A phenylalanine in a loop of the target, a protein adenylyltransferase, marks this site. Acidic strand residues lie close by, with polar and hydrophobic patches further along the surface. The binder is a nanobody, numbered sequentially along its chain. All structures and binding outcomes here are computed predictions, not measurements.

Target sequence: MQPKKNENIRSIQKKIIPILKRNKVVKAGIFGSYARGEAKKTSDIDILIQPPKGIGLGFVGIKLELEKALGRKVDLVTYKSIHPYLKEYILADEVRII

Starting nanobody: QVQLVESGGGLVQAGGSLRLSCAASGSIFRFYEMGWYRQAPGKQRELVATIIMRSVIRYADSVKGRFTISRDNAKNTVYLQMNSLKPEDTAVYYCRHRQFYGDDEYDYWGQGTQVTVSS

Computed backbone of the complex, before any changes:
Amino acid sequence: MQPKKNENIRSIQKKIIPILKRNKVVKAGIFGSYARGEAKKTSDIDILIQPPKGIGLGFVGIKLELEKALGRKVDLVTYKSIHPYLKEYILADEVRII
Amino acid sequence: QVQLVESGGGLVQAGGSLRLSCAASGSIFRFYEMGWYRQAPGKQRELVATIIMRSVIRYADSVKGRFTISRDNAKNTVYLQMNSLKPEDTAVYYCRHRQFYGDDEYDYWGQGTQVTVSS
Repeated sequence: MQPKKNENIRSIQKKIIPILKRNKVVKAGIFGSYARGEAKKTSDIDILIQPPKGIGLGFVGIKLELEKALGRKVDLVTYKSIHPYLKEYILADEVRII
Repeated sequence: QVQLVESGGGLVQAGGSLRLSCAASGSIFRFYEMGWYRQAPGKQRELVATIIMRSVIRYADSVKGRFTISRDNAKNTVYLQMNSLKPEDTAVYYCRHRQFYGDDEYDYWGQGTQVTVSS
């Protein structure tokens, strides 16, 4: 299964997986417009992670590393912090990358 | 850390309109709730409106049809358009933001802006 949007996601994966693993992230996915193949030039890249326990402000550090690697704004969200009203919609779009 | 600054309050006659703005400094994320609350003298602080992203919106029954919440994520700003104002809308209006860094929730409030509706 290799639709055209796989190459955009694959490019993102290649850039961010080393960063996520270095920060001990063991679960992650892409959601939103990039996962749906609807991304525009101005679209933020929406990324879900399960952060390591006790990460605190290190979470902001991960966001900044991802933005530097991708050259774009990143909306970094954890699975636990998804508002219940959004959960079904966000997770339905998710493309797991780790 | 997030700092919230409300503006746009003032004195207005019943039936009039005001537009409140809440400018956020620091990191604001569109998937997290922004909202407006109000507190009249001697009363408990009560919900007025909340917004998640630009489309998951909730209003208190007392303001439905008269107030509209919106947000501009590029400007990190949330608005409350208040139409058909009544004396009972008189209160200090507070902006609220629930932020998460990782799994840790942080609750931020502005200092408030006074709205006074004369009869």

At the start, CDR1 reaches the target's F31, D46, D75, V77, S81 and I90. CDR2 lies over target H83, Y85 and L86, and CDR3 meets V60, T78, K80 and S81. Each design mutates one binder residue in the reference, the best design so far.

## Design 1: D103E

Binder D103, in CDR3, hydrogen-bonds to target T78 and rests against K80. The predicted consequence of D103E for complex formation is a loss. The model finds no reliable placement for the variant. The charge is unchanged, so the extra methylene may carry the carboxylate past its partner.

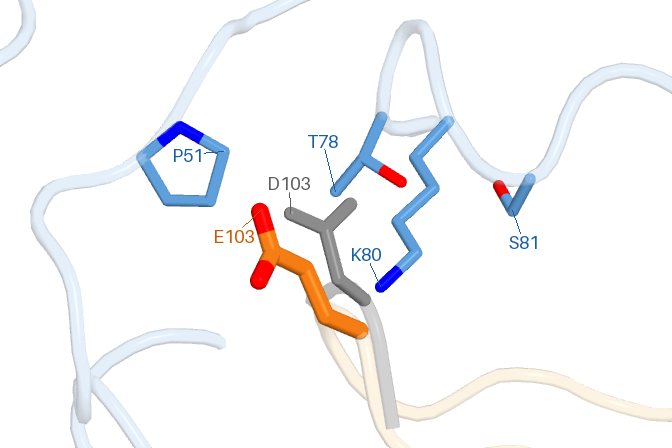
D103E near target T78 and K80, with the old side chain gray, the new one orange and target residues blue. Throughout, dashed lines are the polar contacts of just the one model drawn; the text goes by what most predictions agree on, which may be fewer bonds.

## Design 2: Y32W

In CDR1, Y32 lies against target S81 and hydrogen-bonds to it. Versus the reference, Y32W is predicted to be the weaker binder. No convincing pose emerges. Tryptophan is bulkier and lacks the hydroxyl, and either difference could spoil the fit.

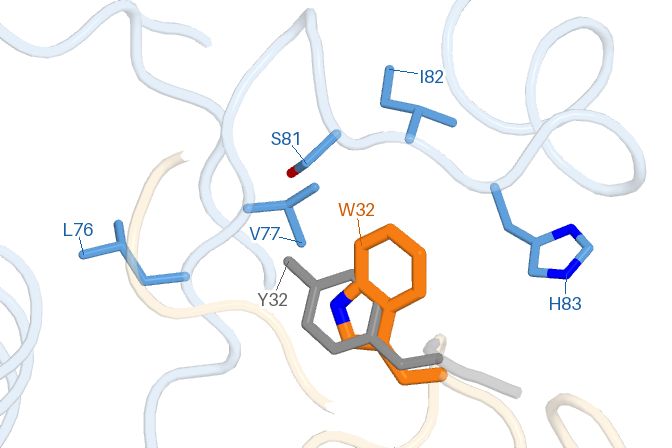
Y32W with target V77, S81 and H83.

## Design 3: G102Q

The backbone of G102, in CDR3, hydrogen-bonds to T78 on a target strand. Under G102Q, predicted affinity moves downward. The docking becomes uncertain. Glycine allows close approach and unusual backbone angles, and this loop may need either.

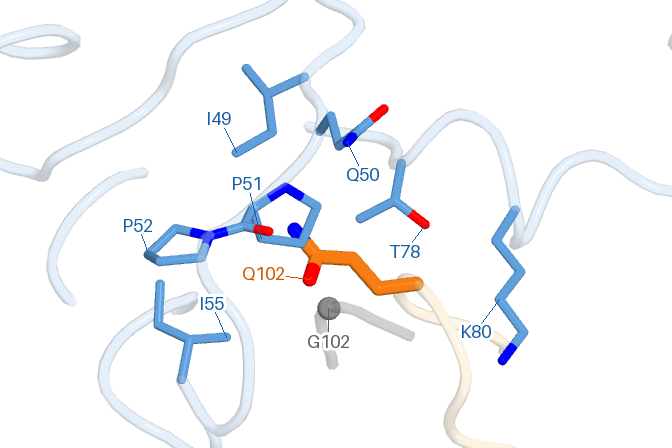
G102Q laid onto the earlier pose, near target P51, I55 and T78.

## Design 4: Q99D

Q99, also in CDR3, has no persistent contact with the target. With Q99D in place, the binder is predicted to underperform the reference. It has no dependable pose, and the contacts do not explain why. The starting sequence remains the reference.

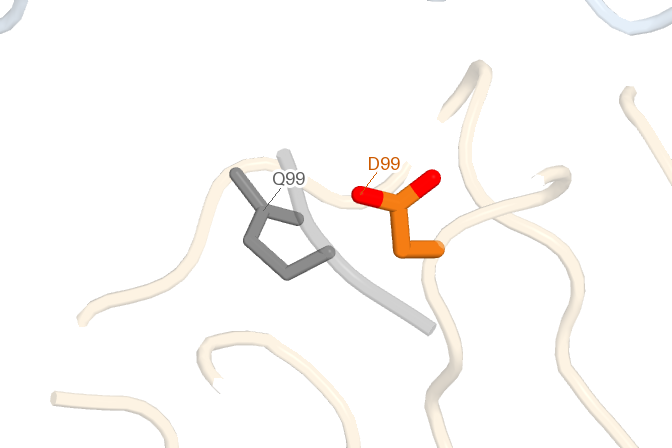
Q99D laid onto the earlier pose, with no target residue near enough to draw.

## Design 5: F29S

The ring of F29, in CDR1, lies on target D75 and V77. For complex formation, F29S brings a predicted gain and becomes the reference. The serine makes no lasting contact here, while binder V56 picks up target L86. Removing a large hydrophobic ring from beside a carboxylate may let the binder settle more comfortably.

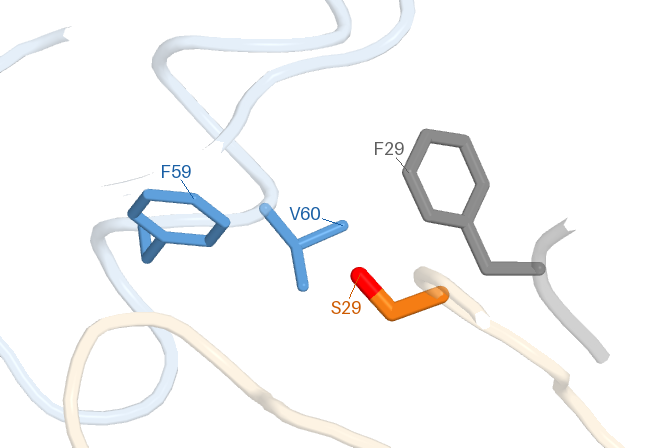
F29S with target F59 and V60, the old binder laid onto the new pose.

## Design 6: R30K

R30, in CDR1, began with salt bridges to target D46 and D75, but now only grazes D75. R30K is expected to be the stronger binder, and it is carried forward. The lysine forms salt bridges with D46 and D75, and its backbone hydrogen-bonds to D75. Its compact charged tip seems to suit this acidic patch better than the broad guanidinium group, at least with serine next door.

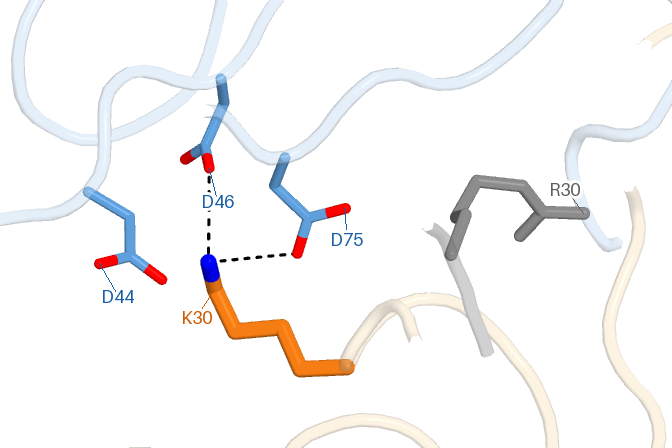
R30K with target D44, D46 and D75, the old binder laid onto the new pose.

## Design 7: G102Q

G102Q returns, now with S29 and K30 present and the glycine still bonded to target T78. Predicted affinity falls sharply. The binder adopts a different pose, with the glutamine merely brushing target S81, H83 and P84. The T78 bond is gone, suggesting that the original arrangement does not readily accept this side chain.

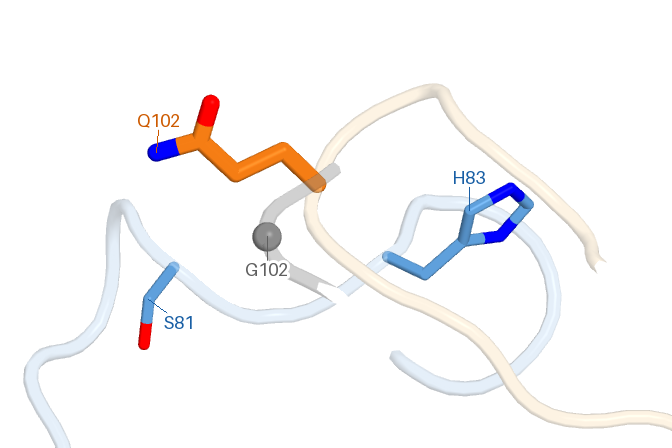
G102Q with target S81 and H83, the old binder laid onto the new pose.

## Design 8: S29T

In the current reference, binder S29 hydrogen-bonds to target D75. With S29T, the binder is expected to fall far short of the reference. The pose shifts and the threonine has no stable partner. Binder K30 loses its D46 salt bridge and its backbone bond to D75, and new contacts, including a salt bridge from binder R54 to D75, do not compensate. Even an added methyl may be too much at this position.

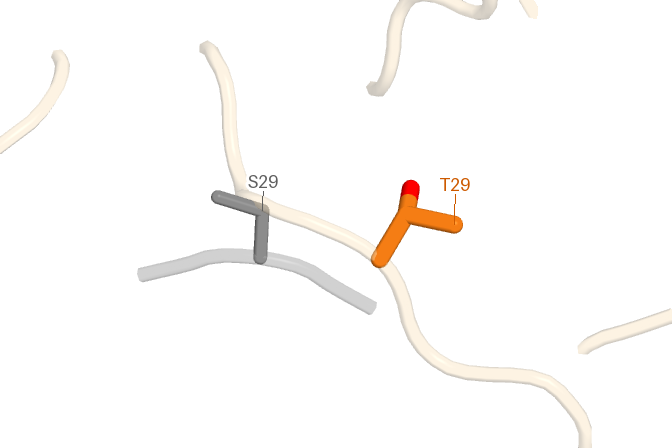
S29T, the old binder laid onto the new pose, with no target residue near enough to draw.

## Design 9: Y32N

Y32N puts a small amide in place of the tyrosine that leans on and hydrogen-bonds to target S81. The computed result is a large loss of binding. The asparagine holds no contact, and binder S27, V56 and Y101 let go of target K63, L86 and L57, respectively, although binder R58 gains Y85. Taken with the tryptophan, this suggests that the position needs tyrosine's particular reach and shape.

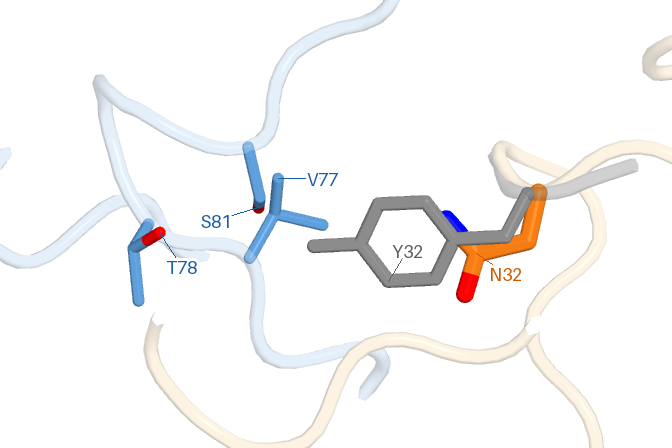
Y32N with target V77, T78 and S81.

## Design 10: F31Y

The binder's F31, in CDR1, nestles against the target's own F31 and its D46, D75, V77 and I90. Versus the reference, F31Y is predicted to be the stronger binder, and it is kept. The tyrosine retains that packing and adds a hydrogen bond to D46, though binder K30 gives up its salt bridge with D75. A hydroxyl on the same ring plausibly suits a hydrophobic patch with a carboxylate at its edge.

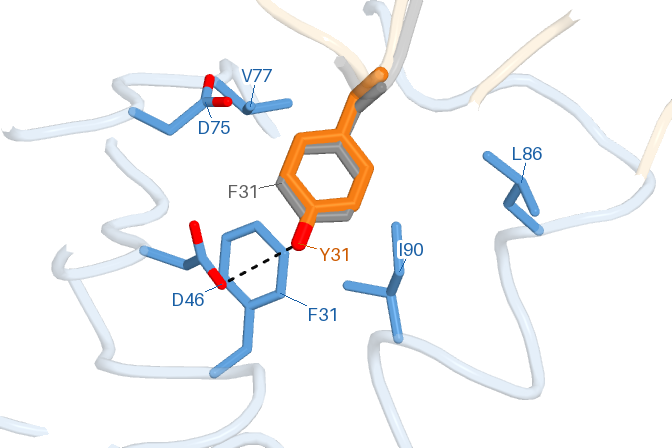
Binder F31Y with target F31, D46, D75, V77 and I90.

## Design 11: Y106Q

Y106, in CDR3, covers L57 on a target helix. Under Y106Q, modelled affinity drops. The glutamine loses touch with the target, and binder D103 loses its bond to T78, despite new packing by binder Y32 and M53. The ring probably both shields the leucine and steadies CDR3.

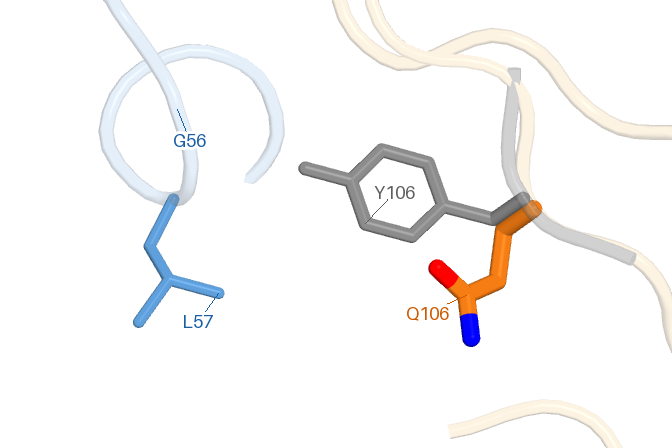
Y106Q with target G56 and L57.

## Design 12: Y32N

Y32N is tried again, with Y31 now beside the tyrosine that holds target S81. The variant is predicted to underperform the reference by a wide margin. Again the asparagine makes no sustained contact and binder V56 leaves L86; this time binder Y101 loses F59. The neighbouring tyrosine apparently cannot make up for the missing ring.

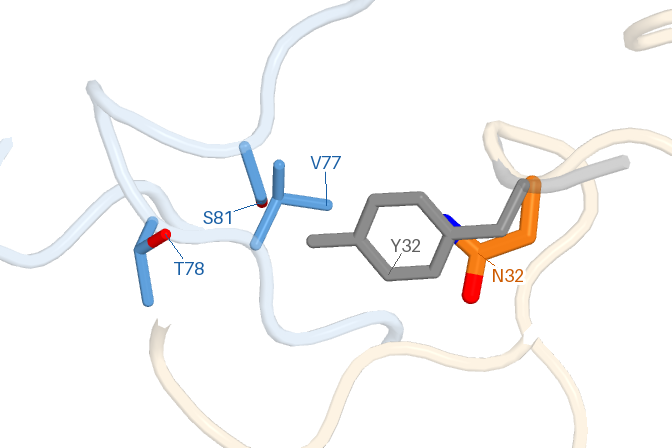
Y32N in the Y31 background, with target V77, T78 and S81.

## Design 13: G102M

G102M places a flexible hydrophobic side chain where the glycine backbone meets target T78. The predicted effect on complex formation is a heavy loss. The binder cannot be placed with confidence, which suggests that glutamine's polarity was not the whole difficulty.

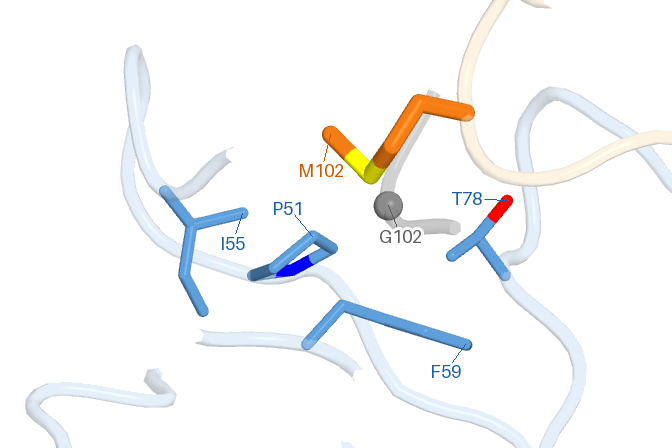
G102M with target P51, I55, F59 and T78.

## Design 14: S29F

S29F restores the original phenylalanine in place of the serine bonded to target D75. This variant is modelled as a much weaker binder than the reference. The ring returns to D75 and V77. Binder K30 regains its D75 salt bridge but loses the backbone bond, and binder Y31 trades V77 for L86. As with threonine, a side chain larger than serine seems to disturb how CDR1 sits.

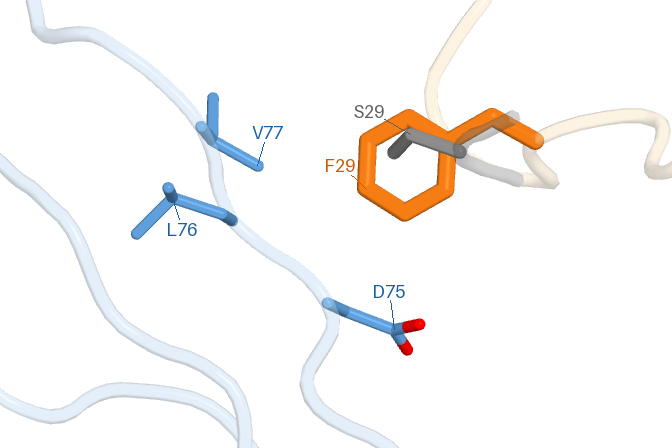
S29F with target D75, L76 and V77.

## Design 15: D103L

D103L swaps in a nonpolar side chain of similar size for the aspartate that touches target T78 and K80. Predicted affinity declines. The leucine still lies against K80, but the T78 hydrogen bond is absent. Together with glutamate, this points to a need for a short polar group, whose charge may also complement K80.

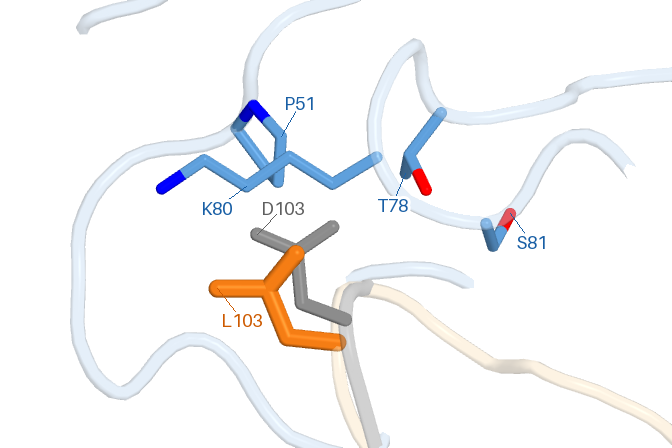
D103L with target T78, K80 and S81.

## Design 16: I52V

I52, in CDR2, sits against target H83. With I52V in place, the binder is expected to roughly match the reference, which keeps its isoleucine. Valine touches H83 too, so the extra carbon seems to contribute little.

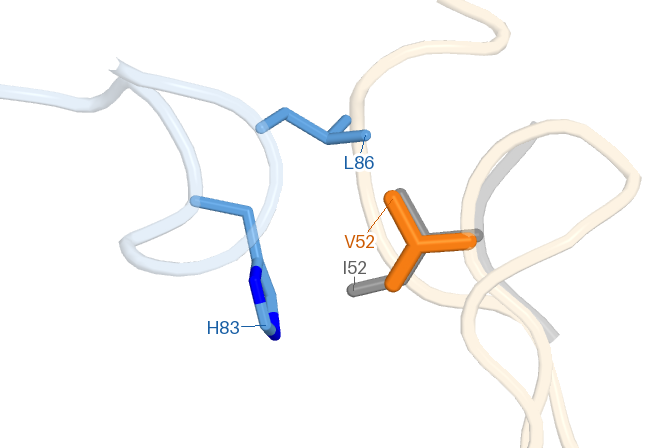
I52V with target H83 and L86.

## Design 17: G102L

G102L introduces a branched side chain at the backbone contact with target T78. The computed consequence for binding is a large loss. As with methionine, no trustworthy pose results, consistent with a need for glycine's small size or flexibility.

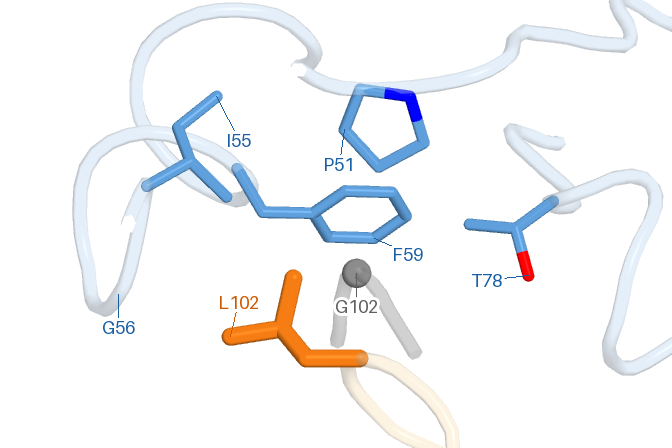
G102L with target P51, I55, F59 and T78.

## Design 18: G102W

G102W puts the largest side chain on the same glycine bonded to target T78. Versus the reference, it is predicted to be a far weaker binder. Yet the backbone bond survives, and the indole spreads over target Q50, P51, T78, Y79 and K80. Binder D103 loses its T78 bond and binder V56 loses L86, so accommodating the ring appears to cost more than the added surface returns.

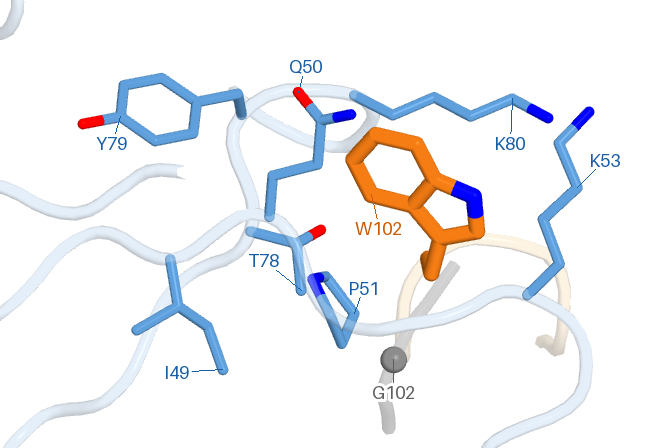
G102W with target Q50, P51, T78, Y79 and K80.

## Design 19: Y101W

Y101, in CDR3, lies across L57, F59 and V60 of a target helix. Under Y101W, predicted affinity hardly moves, and the tyrosine stays. Tryptophan covers the same residues, while binder S27 switches from packing against K63 to hydrogen-bonding with it, and binder M53 gains L86. This patch seems to accept either ring.

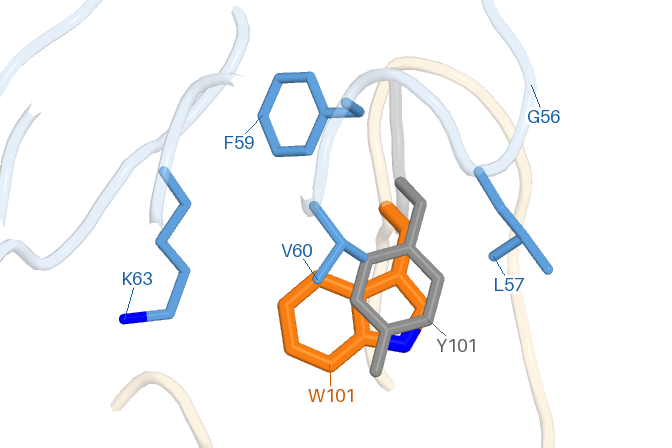
Y101W with target L57, F59 and V60.

## What the target wants

The best design is design 10, which carries F29S, R30K and F31Y. It is predicted to bind far better than the start, with moderate confidence in the modelled interface.

Final nanobody: QVQLVESGGGLVQAGGSLRLSCAASGSISKYYEMGWYRQAPGKQRELVATIIMRSVIRYADSVKGRFTISRDNAKNTVYLQMNSLKPEDTAVYYCRHRQFYGDDEYDYWGQGTQVTVSS

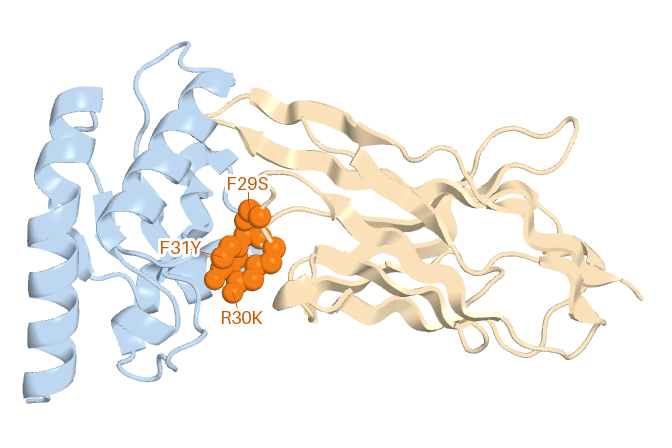
The final complex, with the target pale blue, the binder pale orange and the side chains that differ from the start as orange spheres.

In CDR1, the predictions favor a small serine at position 29 to hydrogen-bond with target D75, and lysine at 30 beside the acidic patch. In the final model that lysine holds D75 through its backbone, so its salt bridges are less certain. They favor tyrosine at 31, packed against target F31, V77 and I90 and bonded to D46, and tyrosine at 32 against S81.

In CDR3, they favor glycine at 102 and aspartate at 103, both bonded to target T78, with aromatic rings at 101 and 106 over the hydrophobic helix around L57. Position 101 tolerates tyrosine or tryptophan, and position 52 in CDR2 tolerates isoleucine or valine against H83. Binder S27, V56 and F100 also touch the target, but were never varied.

The predictions argue against adding a side chain at 102, enlarging 29, replacing the tyrosine at 32 or the aspartate at 103, removing the ring at 106, and placing aspartate at 99. On this surface they reward a close fit with well-placed hydrogen bonds more than added bulk.